# Side-chain swaps in an antibody Fv against a BrnT family toxin

The target was a BrnT family toxin from *Sphingobium fuliginis*.

Target sequence: MEVESDPAKDATNIAKHGVSLQAAERFDWDTALVVEDDRFDYGEMRFYAVGYIGDRLHTLIYADGSHEDAVRAISLWPSTRAEVKRYEA

Starting Fv, with heavy (HC) and light (LC) chains each numbered sequentially: VH: QVQLVESGGGVVQPGRSLRLSCAASGFTFSKYGMHWVRQAPGKGLEWVAVMFFDESQKDYVDSVKGRFTISRDNSKNTLYLQMNRLRAEDTAVYYCARNSAGGDDDYDYDKDYGMAVWGQGTTVTVSS VL: DIQMTQSPSSLSASVGDRVTITCRASQGIYVFLGWYQQKPGKAPKRLIYATDELDSGVPSRFSGSGSGTEFTLTISSVQPEDFVTYYCLQGRGTSQTFGGGTKVEIK

Here is the predicted structure of the unmutated complex.
């Protein structure tokens, strides 16, 4: 899975969450929990995913990328305790 | 400093209309979704409506659908609630509140979401 | 709409007591639950977002837990300023729902 991202959003994500959006290239899609992110109508379908990057769970907001084998990473953070508990339940 | 100030409340008879305003300052208004929340005397909080930052999306609690219209004017940093066909049960303090998420071009809502900033409210009384 | 059942509607406590307030959602809301405090005559103030993330400046005696449909606000040692009303808010989707509120009263 190819990860696309906006450099300005990557800089913002690093400042807010201490994680580069490029780290999503190592996201474990096979074991991820993915739901539609419908907290807001973004004008596109967005997804809320919890999955491993290495041995730590991370939460990724993403949309479809520019082509079939790509996703566009929008926000990424180390999963909160509540998100980890939900994943492990 | 971030501030929301509601106005336009008053005493009106059932069936009449009011328009509430919420003036925003201290932040980039156009990047944030906005809510109306009301509280009837002696009662709990009730969410009323949301308008997201680009006006592409709004939603309402069922009891006001078809009667209330949320809108915004980003050039005036102002949120509005048009309240038509008012009923006695619409009597409440009306607060405006800002979503906490915002601040980038892609309209992201990350883990920090909800209503982080509140006004002090404006009172609407609907009585005969 | 997702309904939120908050309990108890009121409780009595002494300063220093542990206080627990519960909200139950009518369907799964993942972690999209916040807690709000309201003092008499004042606007609400957010305490917690995303189930267990403390808002800036909120004392560490406040904590949240839960997931899915059942959520809890805990005040580990209630202080004089905490004898006010608390609400949960679900944010799963565009519409929002407050719980009915819990008034915490001094014994």
């Amino acid at each position: 899975m190819e990860v696309e991202s906006d450099p300005a959003k990557d800089a913002t994500n690093i400042a807010k969450h201490g994680v580069s959006l490029q780290a999503a290239e190592r996201f474990d899609w096979d074991t991820a929990l993915v739901v539609e992110d419908d907290r807001f109508d973004y004008g596109e379908m967005r997804f809320y995913a919890v999955g491993y990057i290495g041995d730590r769970l991370h939460t990724l907001i993403y949309a479809d990328g520019s082509h079939e084998d790509a996703v566009r990473a929008i926000s990424l953070w180390p999963s909160t305790r509540a998100e980890v508990k939900r994943y492990e339940a | 400093q971030v501030q929301l100030v509601e106005s336009g409340g008053g005493v009106v008879q059932p069936g009449r209309s009011l328009r509430l305003s919420c003036a925003a300052s201290g932040f980039t208004f156009s990047k944030y979704g906005m809510h109306w929340v009301r509280q009837a005397p002696g009662k709990g909080l009730e969410w009323v409506a949301v308008m997201f930052f680009d006006e592409s999306q709004k939603d309402y609690v069922d009891s006001v659908k078809g009667r209330f219209t949320i809108s915004r004017d980003n050039s005036k940093n102002t949120l509005y609630l048009q309240m038509n066909r008012l009923r006695a049960e619409d009597t409440a303090v009306y607060y405006c509140a800002r979503n906490s998420a915002g601040g980038d071009d892609d309209y992201d809502y990350d883990k920090d979401y909800g209503m982080a900033v509140w006004g002090q409210g404006t009172t609407v009384t609907v009585s005969s | 709409d997702i309904q939120m059942t908050q309990s108890p509607s009121s409780l009595s406590a002494s300063v220093g007591d542990r206080v627990t307030i519960t909200c139950r959602a009518s369907q799964g809301i993942y972690v999209f639950l916040g807690w709000y405090q309201q003092k008499p005559g004042k606007a609400p103030k957010r305490l917690i977002y995303a189930t267990d993330e403390l808002d800036s400046g909120v004392p560490s005696r406040f904590s949240g837990s839960g997931s899915g449909t059942e959520f809890t606000l805990t005040i580990s040692s209630v202080q004089p300023e905490d004898f006010v009303t608390y609400y949960c808010l679900q944010g799963r989707g565009t519409s929002q729902t407050f719980g009915g509120g819990t008034k915490v009263e001094i014994k």

All structures and binding effects described here came from computational prediction, not from laboratory measurement.

## 1. LC Glu53→Gln + LC Gly93→Ala

LC Glu53, in CDR-L2, rested against target Thr80, while LC Gly93, in CDR-L3, only grazed target Asp38 and Arg39. The predicted change in binding was an increase over the start, and this candidate became the working design. Both new residues made the same contacts as the old ones, so the contacts did not explain the gain, and neither swap could be credited alone.

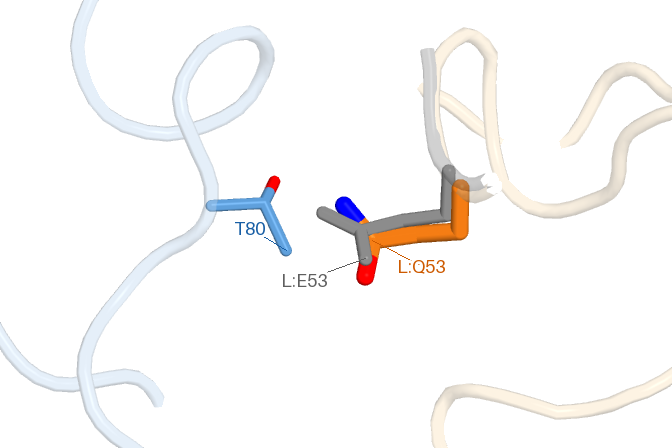
LC Glu53→Gln beside target Thr80, with the old side chain gray, the new one orange and target residues blue. Here and below, any dashes link polar atoms that lie close in one sampled model; the description keeps to bonds found in a majority of the models.

## 2. LC Arg92→Tyr

LC Arg92, in CDR-L3, formed a salt bridge with target Asp38 and a hydrogen bond to the backbone of target Glu36. Once tyrosine was in place, the binder was predicted to hold the target more loosely, and the swap was dropped. The ring only brushed target Glu36, Asp38 and Arg39. This acidic patch probably needed arginine's positive charge and long reach.

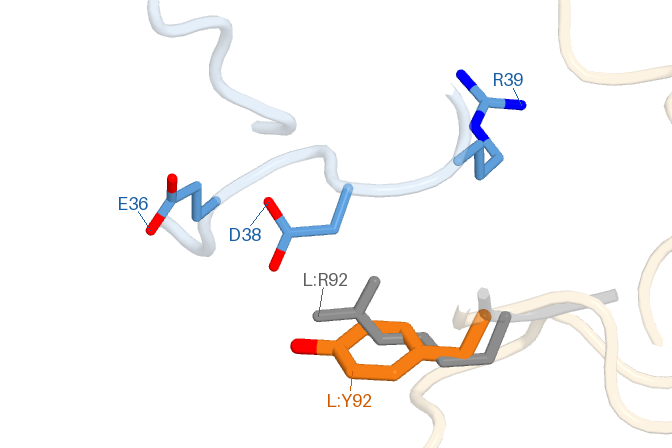
LC Arg92→Tyr with target Glu36, Asp38 and Arg39.

## 3. LC Asp52→Trp

LC Asp52, in CDR-L2, lay against target Ala82 and hydrogen-bonded to its backbone. The computed verdict was that the swap strongly destabilized binding, so aspartate stayed. The candidate could not be placed reliably on the target, leaving its contacts unknown. A small carboxylate suits the exposed backbone amides near the start of a helix, and a bulky indole plausibly lost that bond and crowded the site.

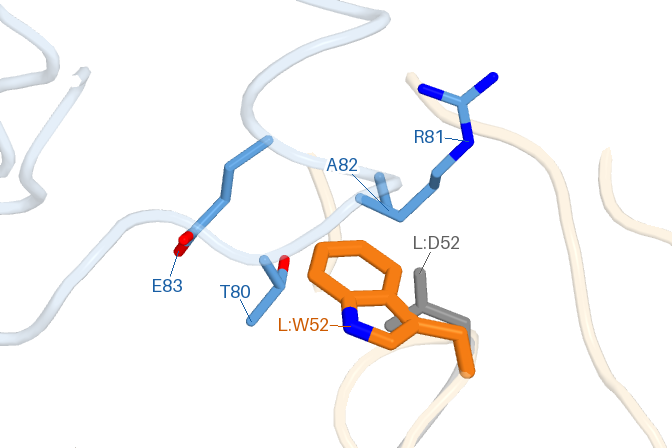
LC Asp52→Trp, overlaid on the earlier design's pose, with target Thr80, Arg81, Ala82 and Glu83.

## 4. HC Tyr109→Arg + LC Phe32→Tyr

HC Tyr109, in CDR-H3, touched target Arg39 and Tyr42, with a backbone hydrogen bond to the former. LC Phe32, in CDR-L1, lay against target Arg39 and Tyr48. Compared with the working design, the candidate's predicted binding was judged far worse, and it was discarded. No dependable binding geometry emerged. A new positive charge beside target Arg39 may have been repelled, though the added LC hydroxyl could also have been responsible.

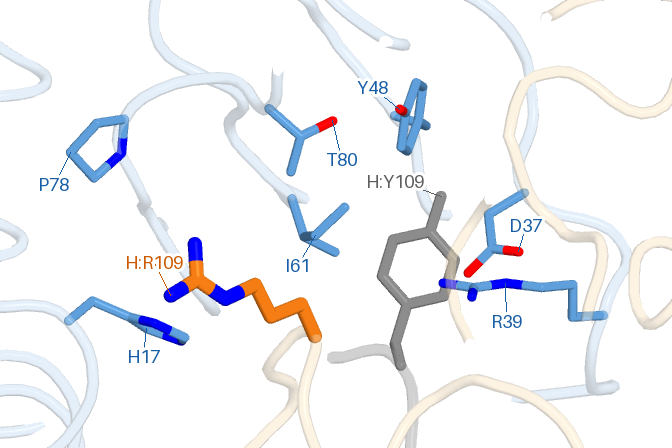
HC Tyr109→Arg, overlaid on the earlier design's pose, with target residues including Asp37, Arg39 and Tyr48.

## 5. HC Asp110→Tyr + LC Arg92→Thr

HC Asp110, in CDR-H3, made a salt bridge with target Lys16 and a hydrogen bond to target His17. LC Arg92 held target Asp38 and the Glu36 backbone. The modelled change in binding was a large decrease, and neither swap was kept.

HC Tyr110 settled against target Arg39, Ile61 and Trp77, with a backbone hydrogen bond to that arginine, while LC Thr92 found no lasting partner. LC Tyr30 also traded target Val35 for Tyr48. The new packing apparently could not repay the loss of two salt bridges.

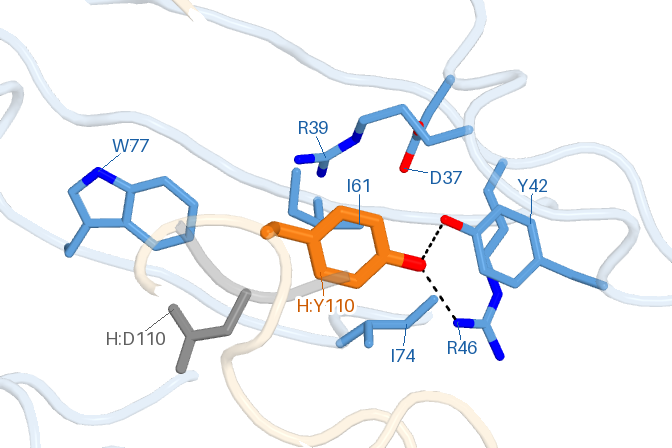
HC Asp110→Tyr with target residues including Arg39, Ile61 and Trp77.

## 6. LC Tyr30→Phe

LC Tyr30, in CDR-L1, leaned on target Val35 and Arg86. With phenylalanine there, the binder was predicted to grip more tightly, and the candidate became the working design. The ring kept both contacts and added target Tyr48. Elsewhere, LC Ser67 in the framework met target Arg86, and HC Asp106 lost a salt bridge with target Arg72. Burying a hydroxyl without a partner is costly, so removing it probably suited this largely nonpolar patch.

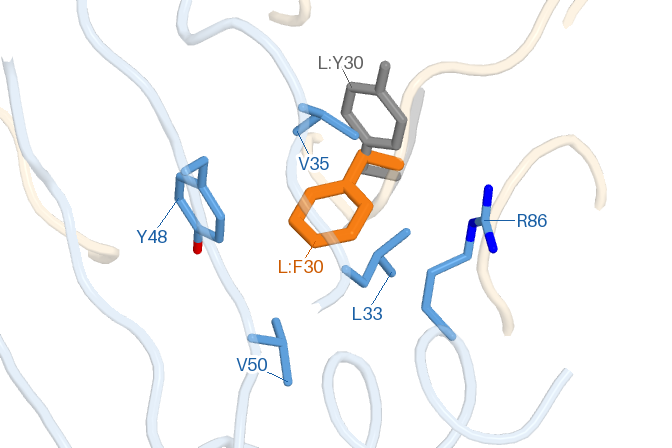
LC Tyr30→Phe with target Leu33, Val35, Tyr48, Val50 and Arg86.

## 7. HC Phe52→Trp + HC Asp110→Arg

HC Phe52, in CDR-H2, sat against target Phe40. HC Asp110 bonded to target Lys16 and His17, made a backbone hydrogen bond with target Arg39 and touched target Trp77. The pair was computed to destabilize binding and was set aside.

HC Trp52 still met target Phe40, but HC Arg110 retained only target Trp77. Neighbors rearranged, gaining some contacts while HC Gln57 and HC Tyr109 lost target Phe40. Reversing the charge near target Lys16 seemed the likelier cause, although this candidate could not separate the swaps.

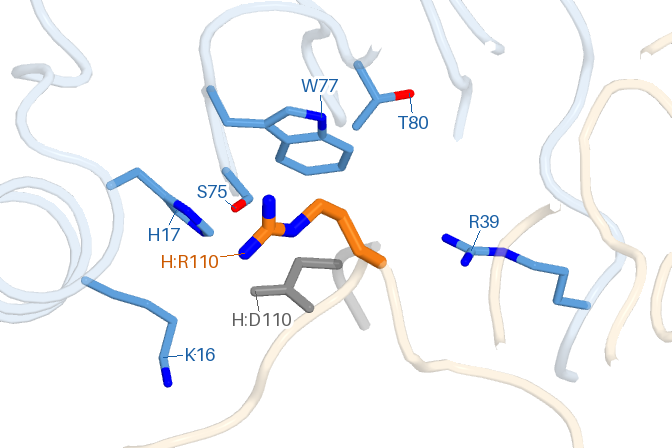
HC Asp110→Arg with target residues including Lys16, His17, Arg39 and Trp77.

## 8. HC Gly33→Phe + HC Phe52→Trp

HC Gly33, in CDR-H1, had no consistent target contact, and HC Phe52 touched target Phe40. Set against the working design, predicted binding was judged worse, so both original residues remained.

Both new rings reached target Phe40, and HC Trp52 also met target Asp41. HC Tyr113 and LC Thr94 joined in around target Phe40, but HC Phe53 and HC Gln57 lost it, and HC Tyr109 moved its backbone hydrogen bond from target Arg39 to Ser75. The extra bulk may have displaced an arrangement that already fitted well.

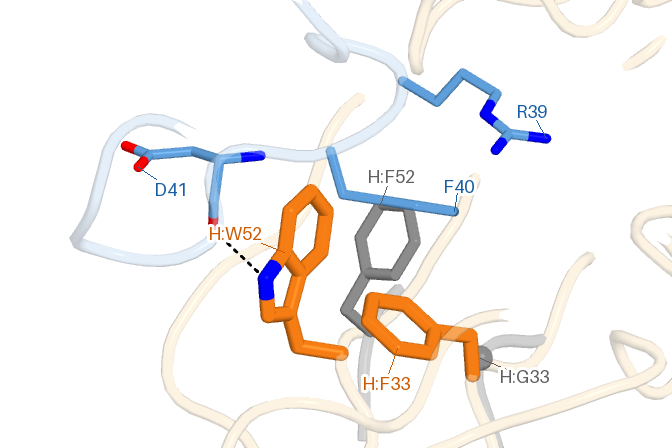
HC Gly33→Phe + HC Phe52→Trp with target Arg39, Phe40 and Asp41.

## 9. HC Asp110→Arg

This swap now came alone, replacing the aspartate that engaged target Lys16, His17, Arg39 and Trp77. The predicted effect on binding was a large decrease, and the working design stood.

Arginine again kept only target Trp77, which HC Lys111 lost, and HC Tyr109 shifted from target Phe40 toward Arg46, Ile61 and Ile74. The swap was thus enough to do harm by itself. Every replacement tried here had removed the salt bridge to target Lys16, suggesting that the position needed an acid.

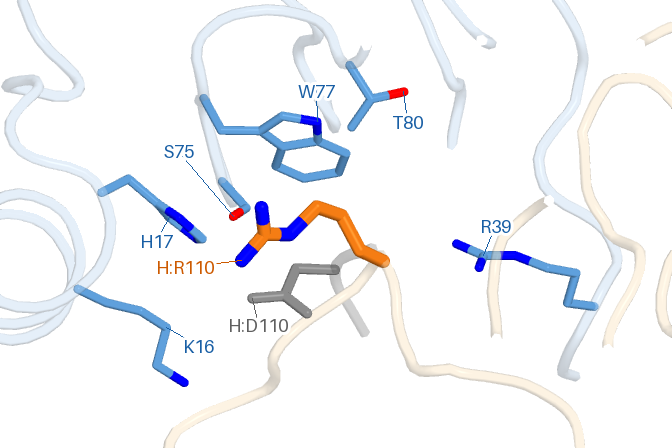
HC Asp110→Arg with target Lys16, His17, Arg39, Ser75, Trp77 and Thr80.

## 10. HC Tyr113→Phe + LC Gly91→Gln

HC Tyr113, in CDR-H3, lay against target Arg39 and hydrogen-bonded to its backbone. LC Gly91, in CDR-L3, scarcely reached the same residue. Once both swaps were made, the binder was expected to bind more tightly, and they were carried into the working design.

HC Phe113 kept the packing without the hydrogen bond, LC Gln91 remained marginal, and HC Tyr109 lost its backbone bond to target Arg39. These contacts offered no explanation for the gain, nor showed which swap produced it.

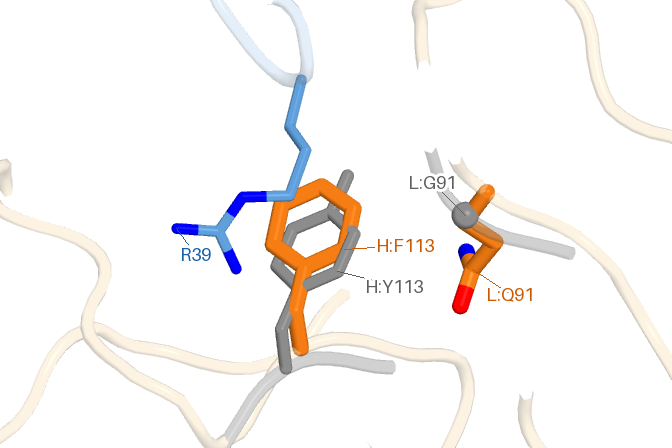
HC Tyr113→Phe + LC Gly91→Gln beside target Arg39.

## 11. HC Asp105→Asn + LC Arg92→Val

HC Asp105, in CDR-H3, had no stable partner on the target, whereas LC Arg92 still bonded to target Glu36 and Asp38. The modelled verdict was destabilizing for binding, and the candidate was dropped.

HC Asn105 grazed target Lys9, against which HC Asp108 gained packing, and LC Val92 only skimmed target Asp38 and Arg39. As with tyrosine and threonine at LC position 92, the missing salt bridge was a likely cost, though the HC swap may have contributed.

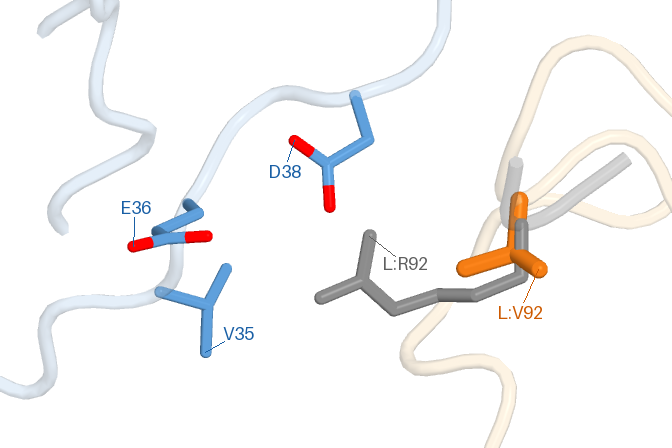
LC Arg92→Val with target Val35, Glu36 and Asp38.

## 12. LC Phe30→Tyr

LC Phe30 by now nestled among target Val35, Tyr48, Val50 and Arg86. Weighed against the working design, the return to tyrosine was judged far worse in predicted binding, so phenylalanine stayed. Tyrosine kept target Val35 and Arg86 but lost the other two. This agreed with candidate 6 and suggested that the hydroxyl kept the ring from seating fully against the target's strands.

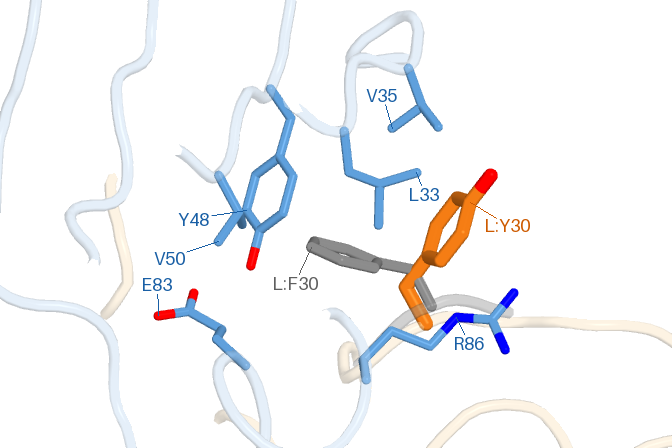
LC Phe30→Tyr with target residues including Val35, Tyr48, Val50 and Arg86.

## 13. HC Tyr109→Glu

HC Tyr109 rested on target Phe40 and made a backbone hydrogen bond with target Tyr42. The computed change in binding was a decrease, and the swap was not kept. Glutamate made only glancing contact with target Arg39, and neighboring HC Asp108 lost its packing against target Ile74. Despite the basic residues nearby, an aromatic ring seemed more useful here than a charge, in keeping with candidate 4.

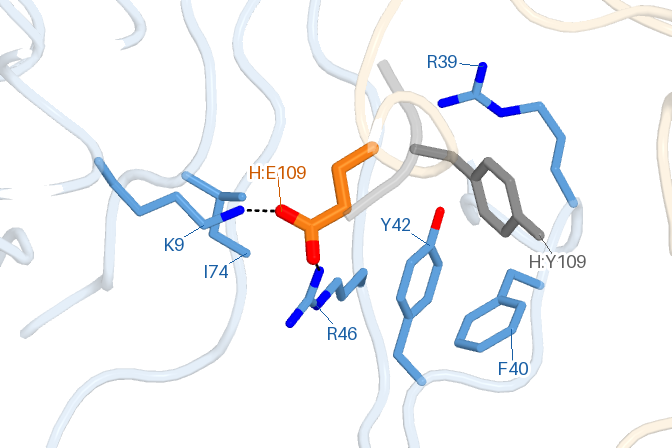
HC Tyr109→Glu with target residues including Arg39, Phe40, Tyr42 and Ile74.

## 14. HC Gly103→Ser + LC Phe30→Tyr

HC Gly103, in CDR-H3, made no persistent target contact, while LC Phe30 touched target Val35, Tyr48, Val50 and Arg86. With these swaps, the binder was predicted to hold on far more loosely, and both were rejected.

HC Ser103 likewise found no partner. LC Tyr30 lost both target valines, although LC Thr94 gained target Phe40. Given candidate 12, the hydroxyl was probably enough to explain the drop, and the serine's own effect remained unknown.

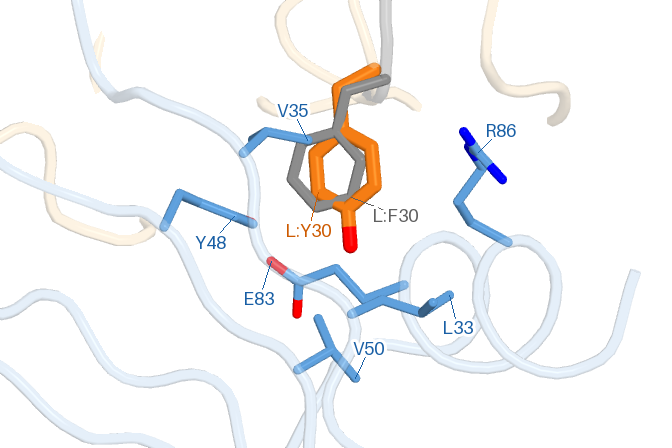
LC Phe30→Tyr with target Leu33, Val35, Tyr48, Val50, Glu83 and Arg86.

## 15. HC Phe113→Tyr

HC Phe113 pressed against target Arg39. Restoring its hydroxyl was computed to destabilize binding, so phenylalanine was retained. Tyrosine kept the packing and even regained the hydrogen bond to the target Arg39 backbone. Perhaps that bond did not repay the cost of stripping water from the hydroxyl. Because LC Gln91 stayed in place, this comparison isolated a benefit from the HC swap in candidate 10.

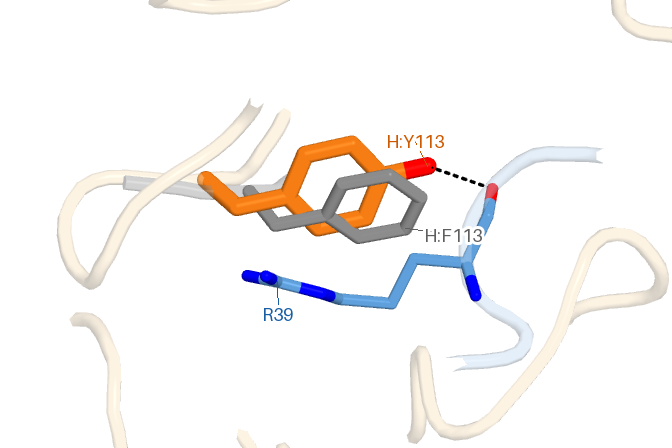
HC Phe113→Tyr beside target Arg39.

## 16. HC Asp108→Tyr + LC Val31→Trp

HC Asp108, in CDR-H3, formed salt bridges with target Lys9 and Arg46 and touched target Ile74. LC Val31, in CDR-L1, sat against target Ala82 and Glu83. Relative to the working design, predicted binding was judged far worse, and neither swap was taken forward. The complex was too uncertain for its contacts to be read. Lost charge pairing, crowding at the target helix, or both could have been responsible.

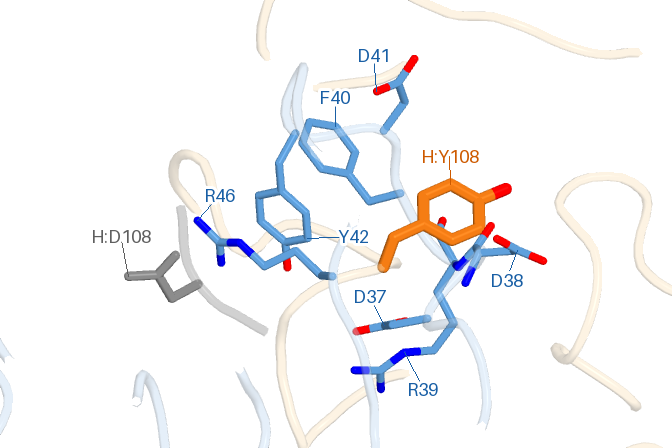
HC Asp108→Tyr, overlaid on the earlier design's pose, with target residues including Arg39, Tyr42 and Arg46.

## The final design and the target's preferences

Candidate 10 was the best overall, with a confidently modelled interface and far better predicted binding than the start. It carried HC Tyr113→Phe + LC Tyr30→Phe + LC Glu53→Gln + LC Gly91→Gln + LC Gly93→Ala.

Final sequence: VH: QVQLVESGGGVVQPGRSLRLSCAASGFTFSKYGMHWVRQAPGKGLEWVAVMFFDESQKDYVDSVKGRFTISRDNSKNTLYLQMNRLRAEDTAVYYCARNSAGGDDDYDYDKDFGMAVWGQGTTVTVSS VL: DIQMTQSPSSLSASVGDRVTITCRASQGIFVFLGWYQQKPGKAPKRLIYATDQLDSGVPSRFSGSGSGTEFTLTISSVQPEDFVTYYCLQQRATSQTFGGGTKVEIK

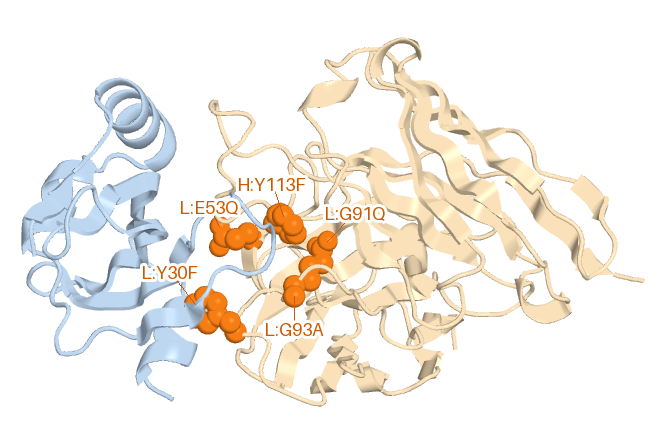
The whole final complex, with the target pale blue, the binder pale orange and side chains that differ from the start as orange spheres.

The predictions favored complementary charges: an acid at HC 110 for target Lys16, and arginine at LC 92 for target Asp38 and the Glu36 backbone. An acid at HC 108, facing target Lys9 and Arg46, probably mattered too, though it was never changed alone. At LC 52, the preference was for a small hydrogen-bond acceptor against the target Ala82 backbone.

They also favored aromatic packing. Phenylalanine was preferred to tyrosine at LC 30, against target Val35, Tyr48 and Val50, and at HC 113, against target Arg39. HC Phe52, HC Phe53, HC Tyr109 and LC Phe32 completed the rings around target Arg39 and Phe40. The individual value of LC Gln53, LC Gln91 and LC Ala93 remained unresolved.

The predictions weighed against breaking the salt bridges at HC 110 and LC 92, placing a charge at HC 109, adding hydroxyls at LC 30 or HC 113, and adding bulk near target Phe40 or Ala82, even where a swap brought new contacts.